Reshaping a helical minibinder against a Crinkler effector protein

The surface this binder covers takes in strands, helices and loops of a Crinkler effector N-terminal domain-containing protein from Peronosporaceae, and it mixes charged side chains with hydrophobic ones. The binder is a 94-residue helical miniprotein.

Target sequence: MVKLFCAIVGVAGSAFSVRVDESDSVDDLKKAIKEEKMYLFPADKLQLFLAKKDEGRGAWLTEADVNNGVKDTDGLTPLDVAGAPLNLVDLSAEDVRFRVTKEDIMAKKTPVHVLVVVPEGAVGSASETSKMDQVVQEVHEIGMSTQR

Starting binder: GEEEEEEEEEEEELLREIRLFFRILEKLLQRAKNIEEAQKVYEVANSVHGEYELLSDEYSEEFQERLEKLYREFKRRAKKVIKKFARRERRRRR

Folding the sequences together gives this model.
């Protein structure tokens, strides 16, 4: 089992993890992502990219990179062979092994292994997202304390 | 020793905050009016859980298990709500 860190292209703060076997296929990874995110569309509508700079020759992207500037998949290698085992597309246990410190996580320097492009409409509209975010924030403030 | 006891107290306080957070999310989930709203509430839980997954090596196994249990329980409830709305939308006719 390996833990892959994923992020949604164009969505800040979208990092999440999935647990898969390194011998699973790219298609299996899409299914794991669909299950983790609770998407209602078929998993094969997801487009996945290896989150490694310089078309797979460079370092992993970080959470900070995704949050600050990764708005498209330019320069990234697509994971477009559904039957390809993950350990043959740079996502083996060896490829993704690393240790993170609390300091790394606070600085958003944790690696992102897979970037995910979701179908249009699955992300929702900006205005609808803003309204729900406002409600969540308001309830959080009320629930925590009326004293400041 | 004393260091281990202090870490356990910090983990218990953090778990208390996490339980409160999930309680708030459960109330928001109950107020969701459609699939999109329910998914947005779930996305918050998923994001917070993801941060703790990155920190898993910094916490005891007991903390990790208790956090995972809270998250799985919330995820299960959110999944039921989302599926309920999805079935309702498929069956709605004019």
């Amino acid at each position: 089992m390996v833990k892959l860190f994923c992020a949604i292209v164009g969505v800040a703060g979208s990092a999440f993890s999935v647990r898969v076997d390194e011998s699973d296929s790219v298609d299996d990874l899409k299914k794991a992502i669909k299950e983790e995110k609770m998407y209602l569309f078929p998993a094969d509508k997801l487009q996945l990219f290896l989150a490694k700079k310089d078309e797979g020759r460079g370092a992993w992207l970080t959470e900070a990179d995704v949050n600050n500037g990764v708005k498209d998949t330019d320069g990234l290698t697509p994971l477009d062979v559904a039957g390809a085992p993950l350990n043959l597309v740079d996502l083996s246990a060896e490829d993704v092994r690393f240790r993170v410190t609390k300091e790394d996580i606070m600085a958003k320097k944790t690696p992102v292994h897979v970037l995910v492009v979701v179908p249009e409409g699955a992300v929702g509209s900006a205005s609808e997202t803003s309204k729900m975010d406002q409600v969540v924030q308001e309830v959080h403030e009320i629930g925590m304390s009326t004293q400041r | 020793g004393e260091e281990e006891e202090e870490e356990e107290e910090e983990e218990e306080e953090l778990l208390r905050e996490i339980r409160l957070f999930f309680r708030i999310l459960e109330k928001l989930l109950q107020r969701a009016k459609n699939i999109e709203e329910a998914q947005k509430v779930y996305e918050v839980a998923n994001s917070v859980h993801g941060e703790y997954e990155l920190l898993s090596d910094e916490y005891s196994e007991e903390f990790q298990e208790r956090l995972e249990k809270l998250y799985r329980e919330f995820k299960r409830r959110a999944k039921k709500v989302i599926k309920k709305f999805a079935r309702r939308e498929r069956r709605r006719r004019r």

Nothing here is measured in a laboratory: every structure and every outcome is a computed prediction. Each mutant is built on the best design so far, called the parent sequence, and compared with it. Substitutions always refer to the binder.

The first mutant is E53Q + L55F + K79L, and the predicted call is worse. Binder E53, in the second helix, forms salt bridges with target K3 and R19, whereas glutamine keeps only a hydrogen bond to K3. In the third helix, K79L gives up a salt bridge to target E35. The new F55 touches more of the target, adding K102 and Q147 to I105, but this may not repay the lost charge pairs. The parent sequence stays.

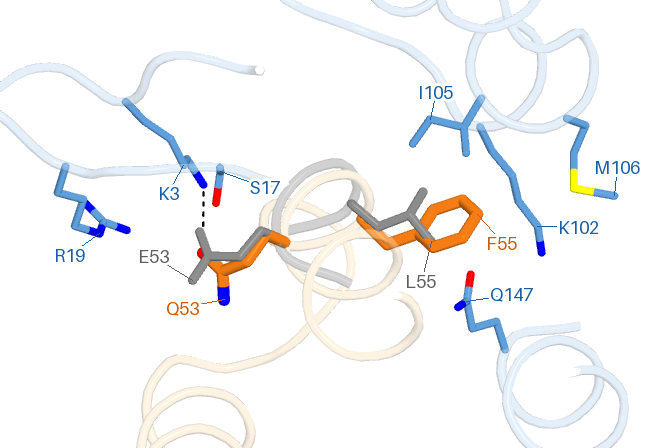
E53Q and L55F near target K3, R19, K102 and I105, with old side chains in gray, new ones in orange and target residues in blue. Here and below, any dashes link polar atoms that lie close in one sampled model; some don't hold up in repeat predictions, and the text doesn't count them.

Next, Y42F + E43K + L55I is introduced, and the predicted outcome for binding is a decline. Phenylalanine at binder position 42 still lies against target K37 and M38, but lacks the hydroxyl that bonds to the backbone of target E36. E43K removes a salt bridge with target K37, while I55 keeps leucine's contact with target I105. The polar losses are the likely cost, and the mutant is dropped.

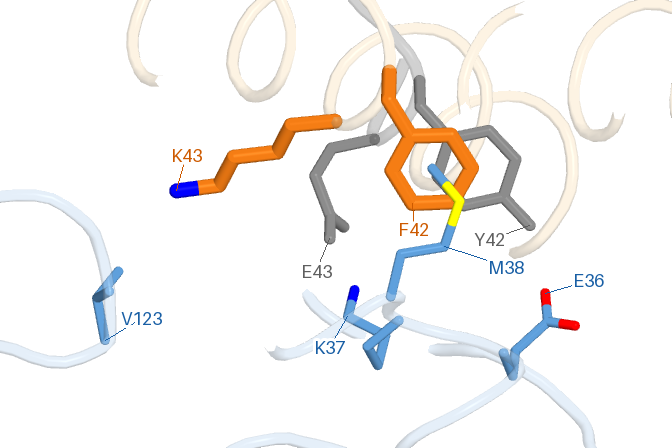
Y42F and E43K beside target E36, K37 and M38.

For L55R, the modelled result is a gain in binding over the parent sequence. Leucine offers only a hydrophobic contact with target I105. Arginine's long stem preserves it, and the charged tip reaches target E63. That salt bridge plausibly outweighs the nearby positive charge of target K108 and the loss of K108's pairing with binder E51. L55R is carried forward.

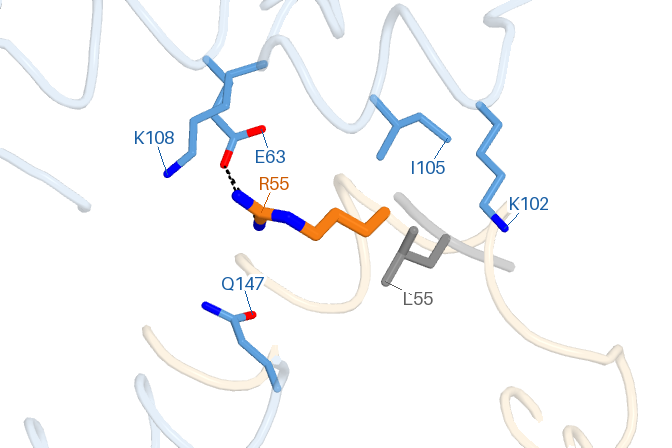
L55R among target E63, I105 and K108.

The E58F mutant shows better predicted binding. Glutamate at this position in the second helix rests on target I105 without a charged partner. Phenylalanine spreads across target K102, I105 and M106, and its ring probably suits this largely nonpolar stretch, which includes the lysine's carbon chain. E58F joins the parent sequence.

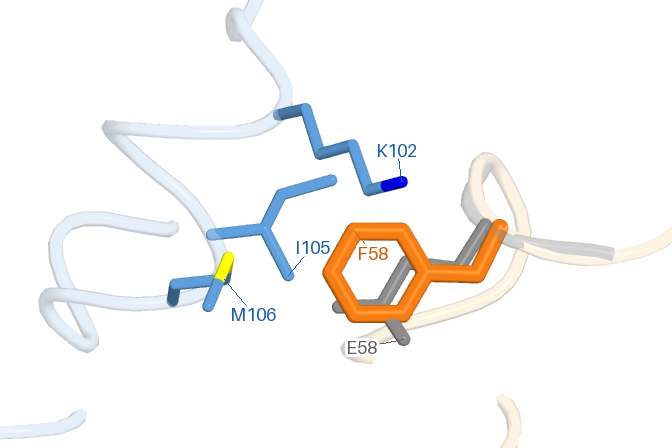
E58F next to target K102, I105 and M106.

With Y71L, the predicted call is far worse. Binder Y71 reaches from the third helix to hydrogen bond with target E36. Leucine is shorter, has no hydroxyl and finds no lasting contact. Binder N46 also loses its hydrogen bonds to target E36 and K37, which suggests that the tyrosine steadies a wider polar network. Y71 is retained.

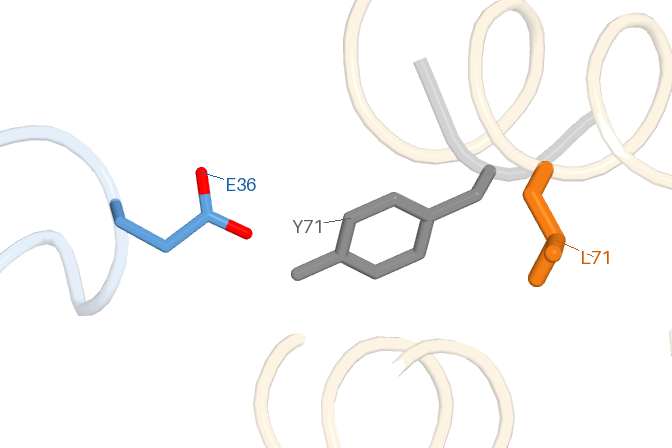
Y71L and target E36.

When E68Y is made, the expected outcome for binding is essentially no change. Binder E68 forms a salt bridge with target R19, and tyrosine lies against the same arginine instead. Aromatic rings pack well on arginine, so one contact may simply stand in for the other. The parent sequence keeps E68.

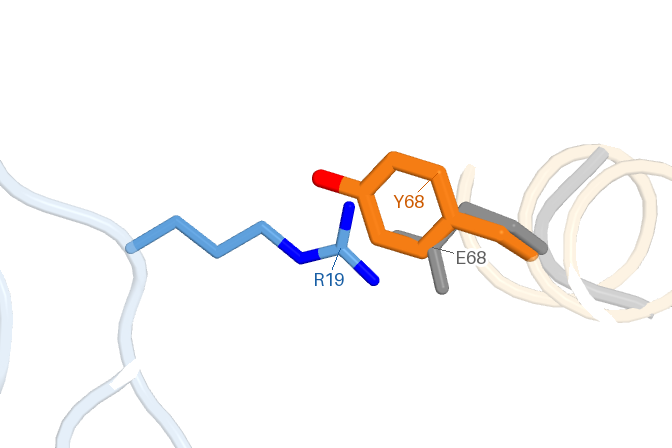
E68Y beside target R19.

Binding is next examined for E51K + L54Y + D57Q, and the prediction is a gain over the parent sequence. Binder E51 sits near the like-charged target E63, while lysine avoids that pairing and hydrogen bonds to the backbone of target G143. Y54 keeps leucine's contacts with target F5, A15, E63 and T110, adds F98 and P111, and bonds to the P111 backbone. Q57 trades a contact with target I105 for a hydrogen bond to the V100 backbone. Each could help, and all three are carried forward together.

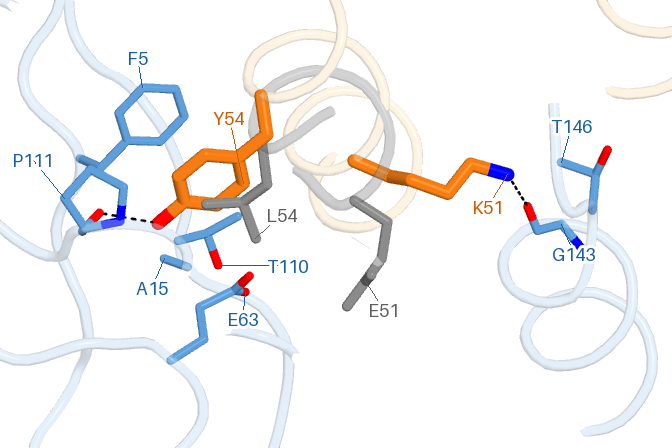
L54Y and E51K with target F5, A15, E63, T110, P111 and G143.

The L14M + E53K + A78L mutant shows far poorer predicted binding. No reliable arrangement of the complex emerges, so only the old contacts offer clues. E53K puts a positive charge where the binder faces target K3 and R19, making repulsion a reasonable suspect. However, leucine might also crowd target M38, which binder A78 touches, and L14M alters a contact with target R148. None is kept.

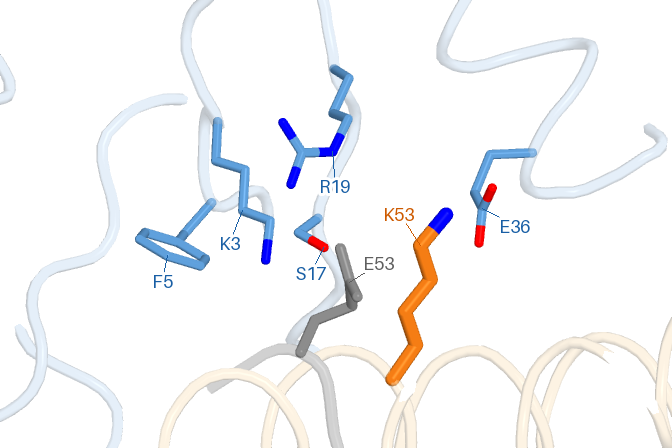
E53K with target K3, F5, S17 and R19.

For F21Y + N46V + E53V, the predicted call is far worse. Valine at binder position 53 still touches target F5 but loses the salt bridges to K3 and R19 and the hydrogen bond to S17. V46 meets target F16 instead of bonding to E36 and K37. In the first helix, Y21 leaves target V139 and G143 and only grazes V136 and H140. The whole binder shifts, perhaps because several anchors go at once, and the parent sequence stands.

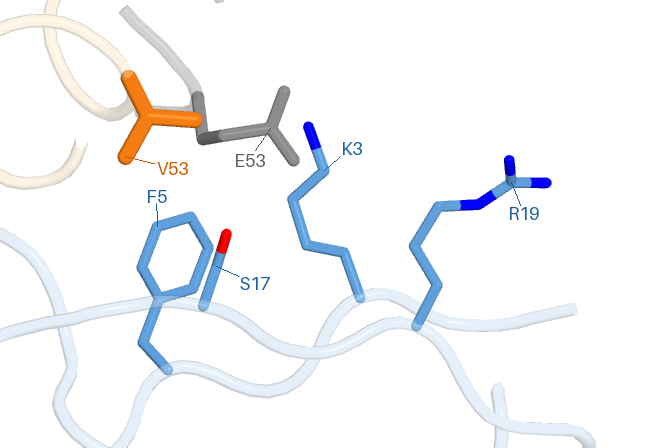
E53V with target K3, F5, S17 and R19.

The binder then receives A32F + Y42L + A78M, and the predicted outcome is a steep decline. The binder cannot be placed with confidence. In the parent sequence, binder Y42 and A78 both lie against target M38, while A32, in a loop, just brushes target M132. Losing the tyrosine's ring and hydrogen bond, or enlarging either alanine, could be responsible. The mutant is set aside.

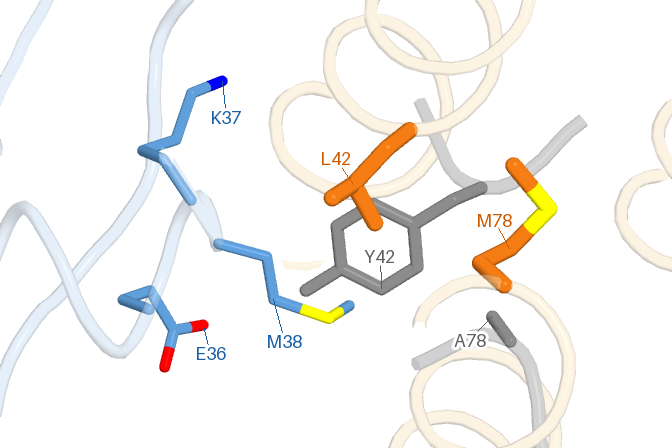
Y42L and A78M near target E36, K37 and M38.

For Y59D, the computed result is a large loss of binding relative to the parent sequence. Binder Y59, in the loop after the second helix, hydrogen bonds to the backbone of target R148. The much shorter aspartate makes no stable contact, despite having the opposite charge to arginine. Binder S56 also loses its hydrogen bond to target K3, so the disturbance appears to spread. Y59 stays.

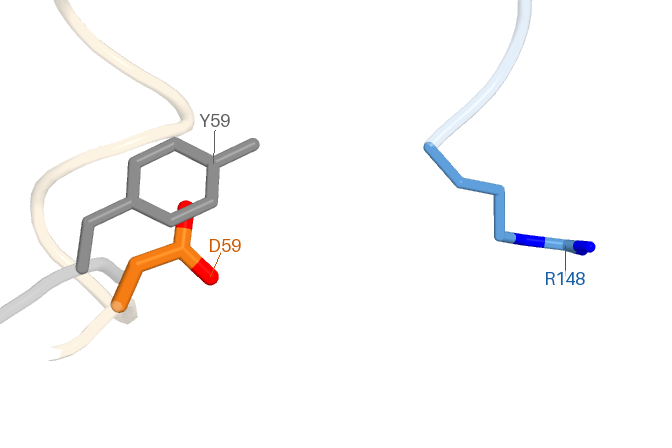
Y59D and target R148.

The V48Y mutant shows about the same predicted binding. Valine and tyrosine both rest on target G143, so the larger ring seems to be accommodated without finding a new partner. The parent sequence is unchanged.

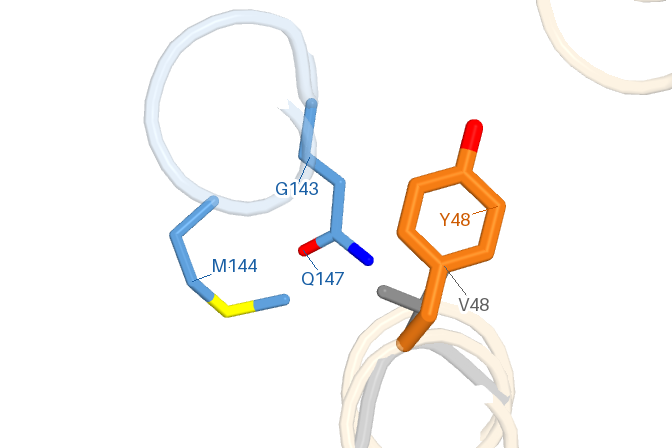
V48Y near target G143, M144 and Q147.

With E17R + Y42E + A86F, the predicted call is far worse. No dependable complex is obtained, leaving the cause uncertain. E17R reverses a charge that pairs with target R148. Y42E replaces the ring on target K37 and M38 with an acid close to target E36, and A86F adds bulk where alanine scarcely reaches target L40. All three are discarded.

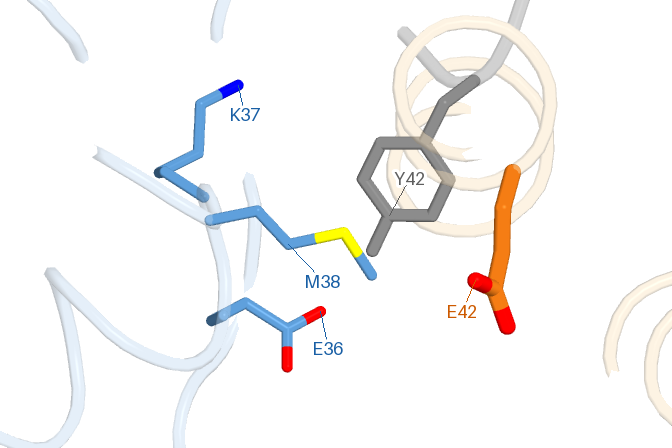
Y42E beside target E36, K37 and M38.

After E17F + F21M + F58Y, the expected outcome for binding is a steep decline. Binder F17 exchanges the salt bridge with target R148 for packing on I142 and G143. M21 keeps phenylalanine's contacts with target V139 and G143, and Y58 likewise stays on target T101, K102 and I105. The lost salt bridge may matter, as may a loosening of binder E53, but the contacts do not fully explain so large a drop. The parent sequence is retained.

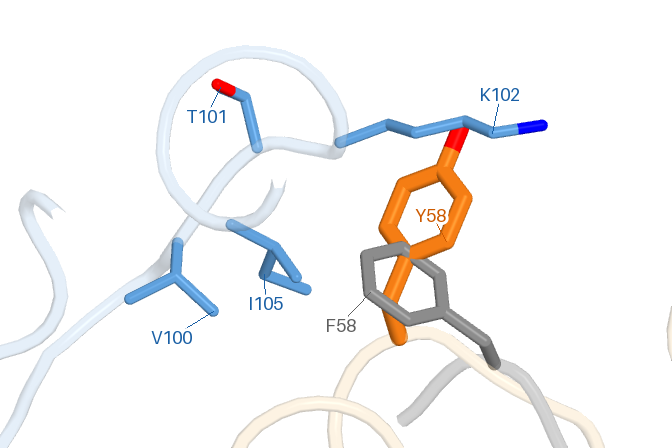
F58Y with target V100, T101, K102 and I105.

Binding is then examined for E36R + V48Y + G50V, and the prediction is a gain over the parent sequence. Binder E36 hardly meets the target, whereas arginine forms a salt bridge with target D133, replacing the one from binder K40. Valine fills space left by binder G50, settling against target F5, A15 and F16, and it also favors a helix more than glycine does. Y48 now touches target M144 as well as G143. Since V48Y alone makes little difference, the gain probably depends on one or both of its companions. All three are kept.

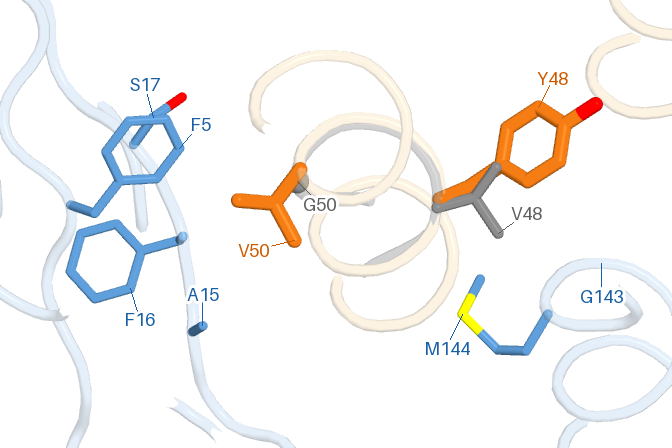
G50V and V48Y with target F5, A15, F16, G143 and M144.

This mutant is the best design overall. It carries E36R + V48Y + G50V + E51K + L54Y + L55R + D57Q + E58F, all in the second helix, and is predicted to bind far better than the starting binder, with a confidently modelled interface.

Final binder: GEEEEEEEEEEEELLREIRLFFRILEKLLQRAKNIREAQKVYEVANSYHVKYEYRSQFYSEEFQERLEKLYREFKRRAKKVIKKFARRERRRRR

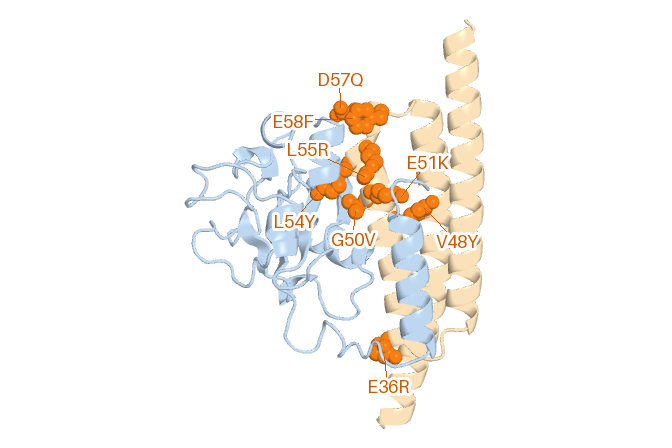
The final complex, with the target in pale blue, the binder in pale orange and side chains that differ from the start as orange spheres.

For this target, the predictions favor a second helix that combines nonpolar packing with well-placed polar groups. The clearest single gains are phenylalanine at binder position 58, against target K102 and I105, and arginine at 55, although its salt bridge to target E63 is absent from the final model. Favored as parts of combinations are binder V50 and Y54 around target F5, the backbone-bonding K51 and Q57, and R36 opposite target D133. Hydrophobic binder residues cover the flanks, with F21, I24 and L28 on target V139, and A78 and I82 on target M38.

The predictions also favor keeping binder Y71, which bonds to target E36, and Y59, even though its bond to target R148 is not seen in the final model. Binder E53, facing target K3 and R19, and Y42, beside target E36, K37 and M38, look worth preserving too. Every mutant that replaces E53, Y42 or E17, or enlarges A78, fares worse, though always alongside other substitutions. Binder positions 48 and 68 tolerate tyrosine. What the predictions chiefly discourage is shortening the hydrogen-bonding tyrosines, or removing or reversing the binder's acidic charges opposite target K3, R19 and R148.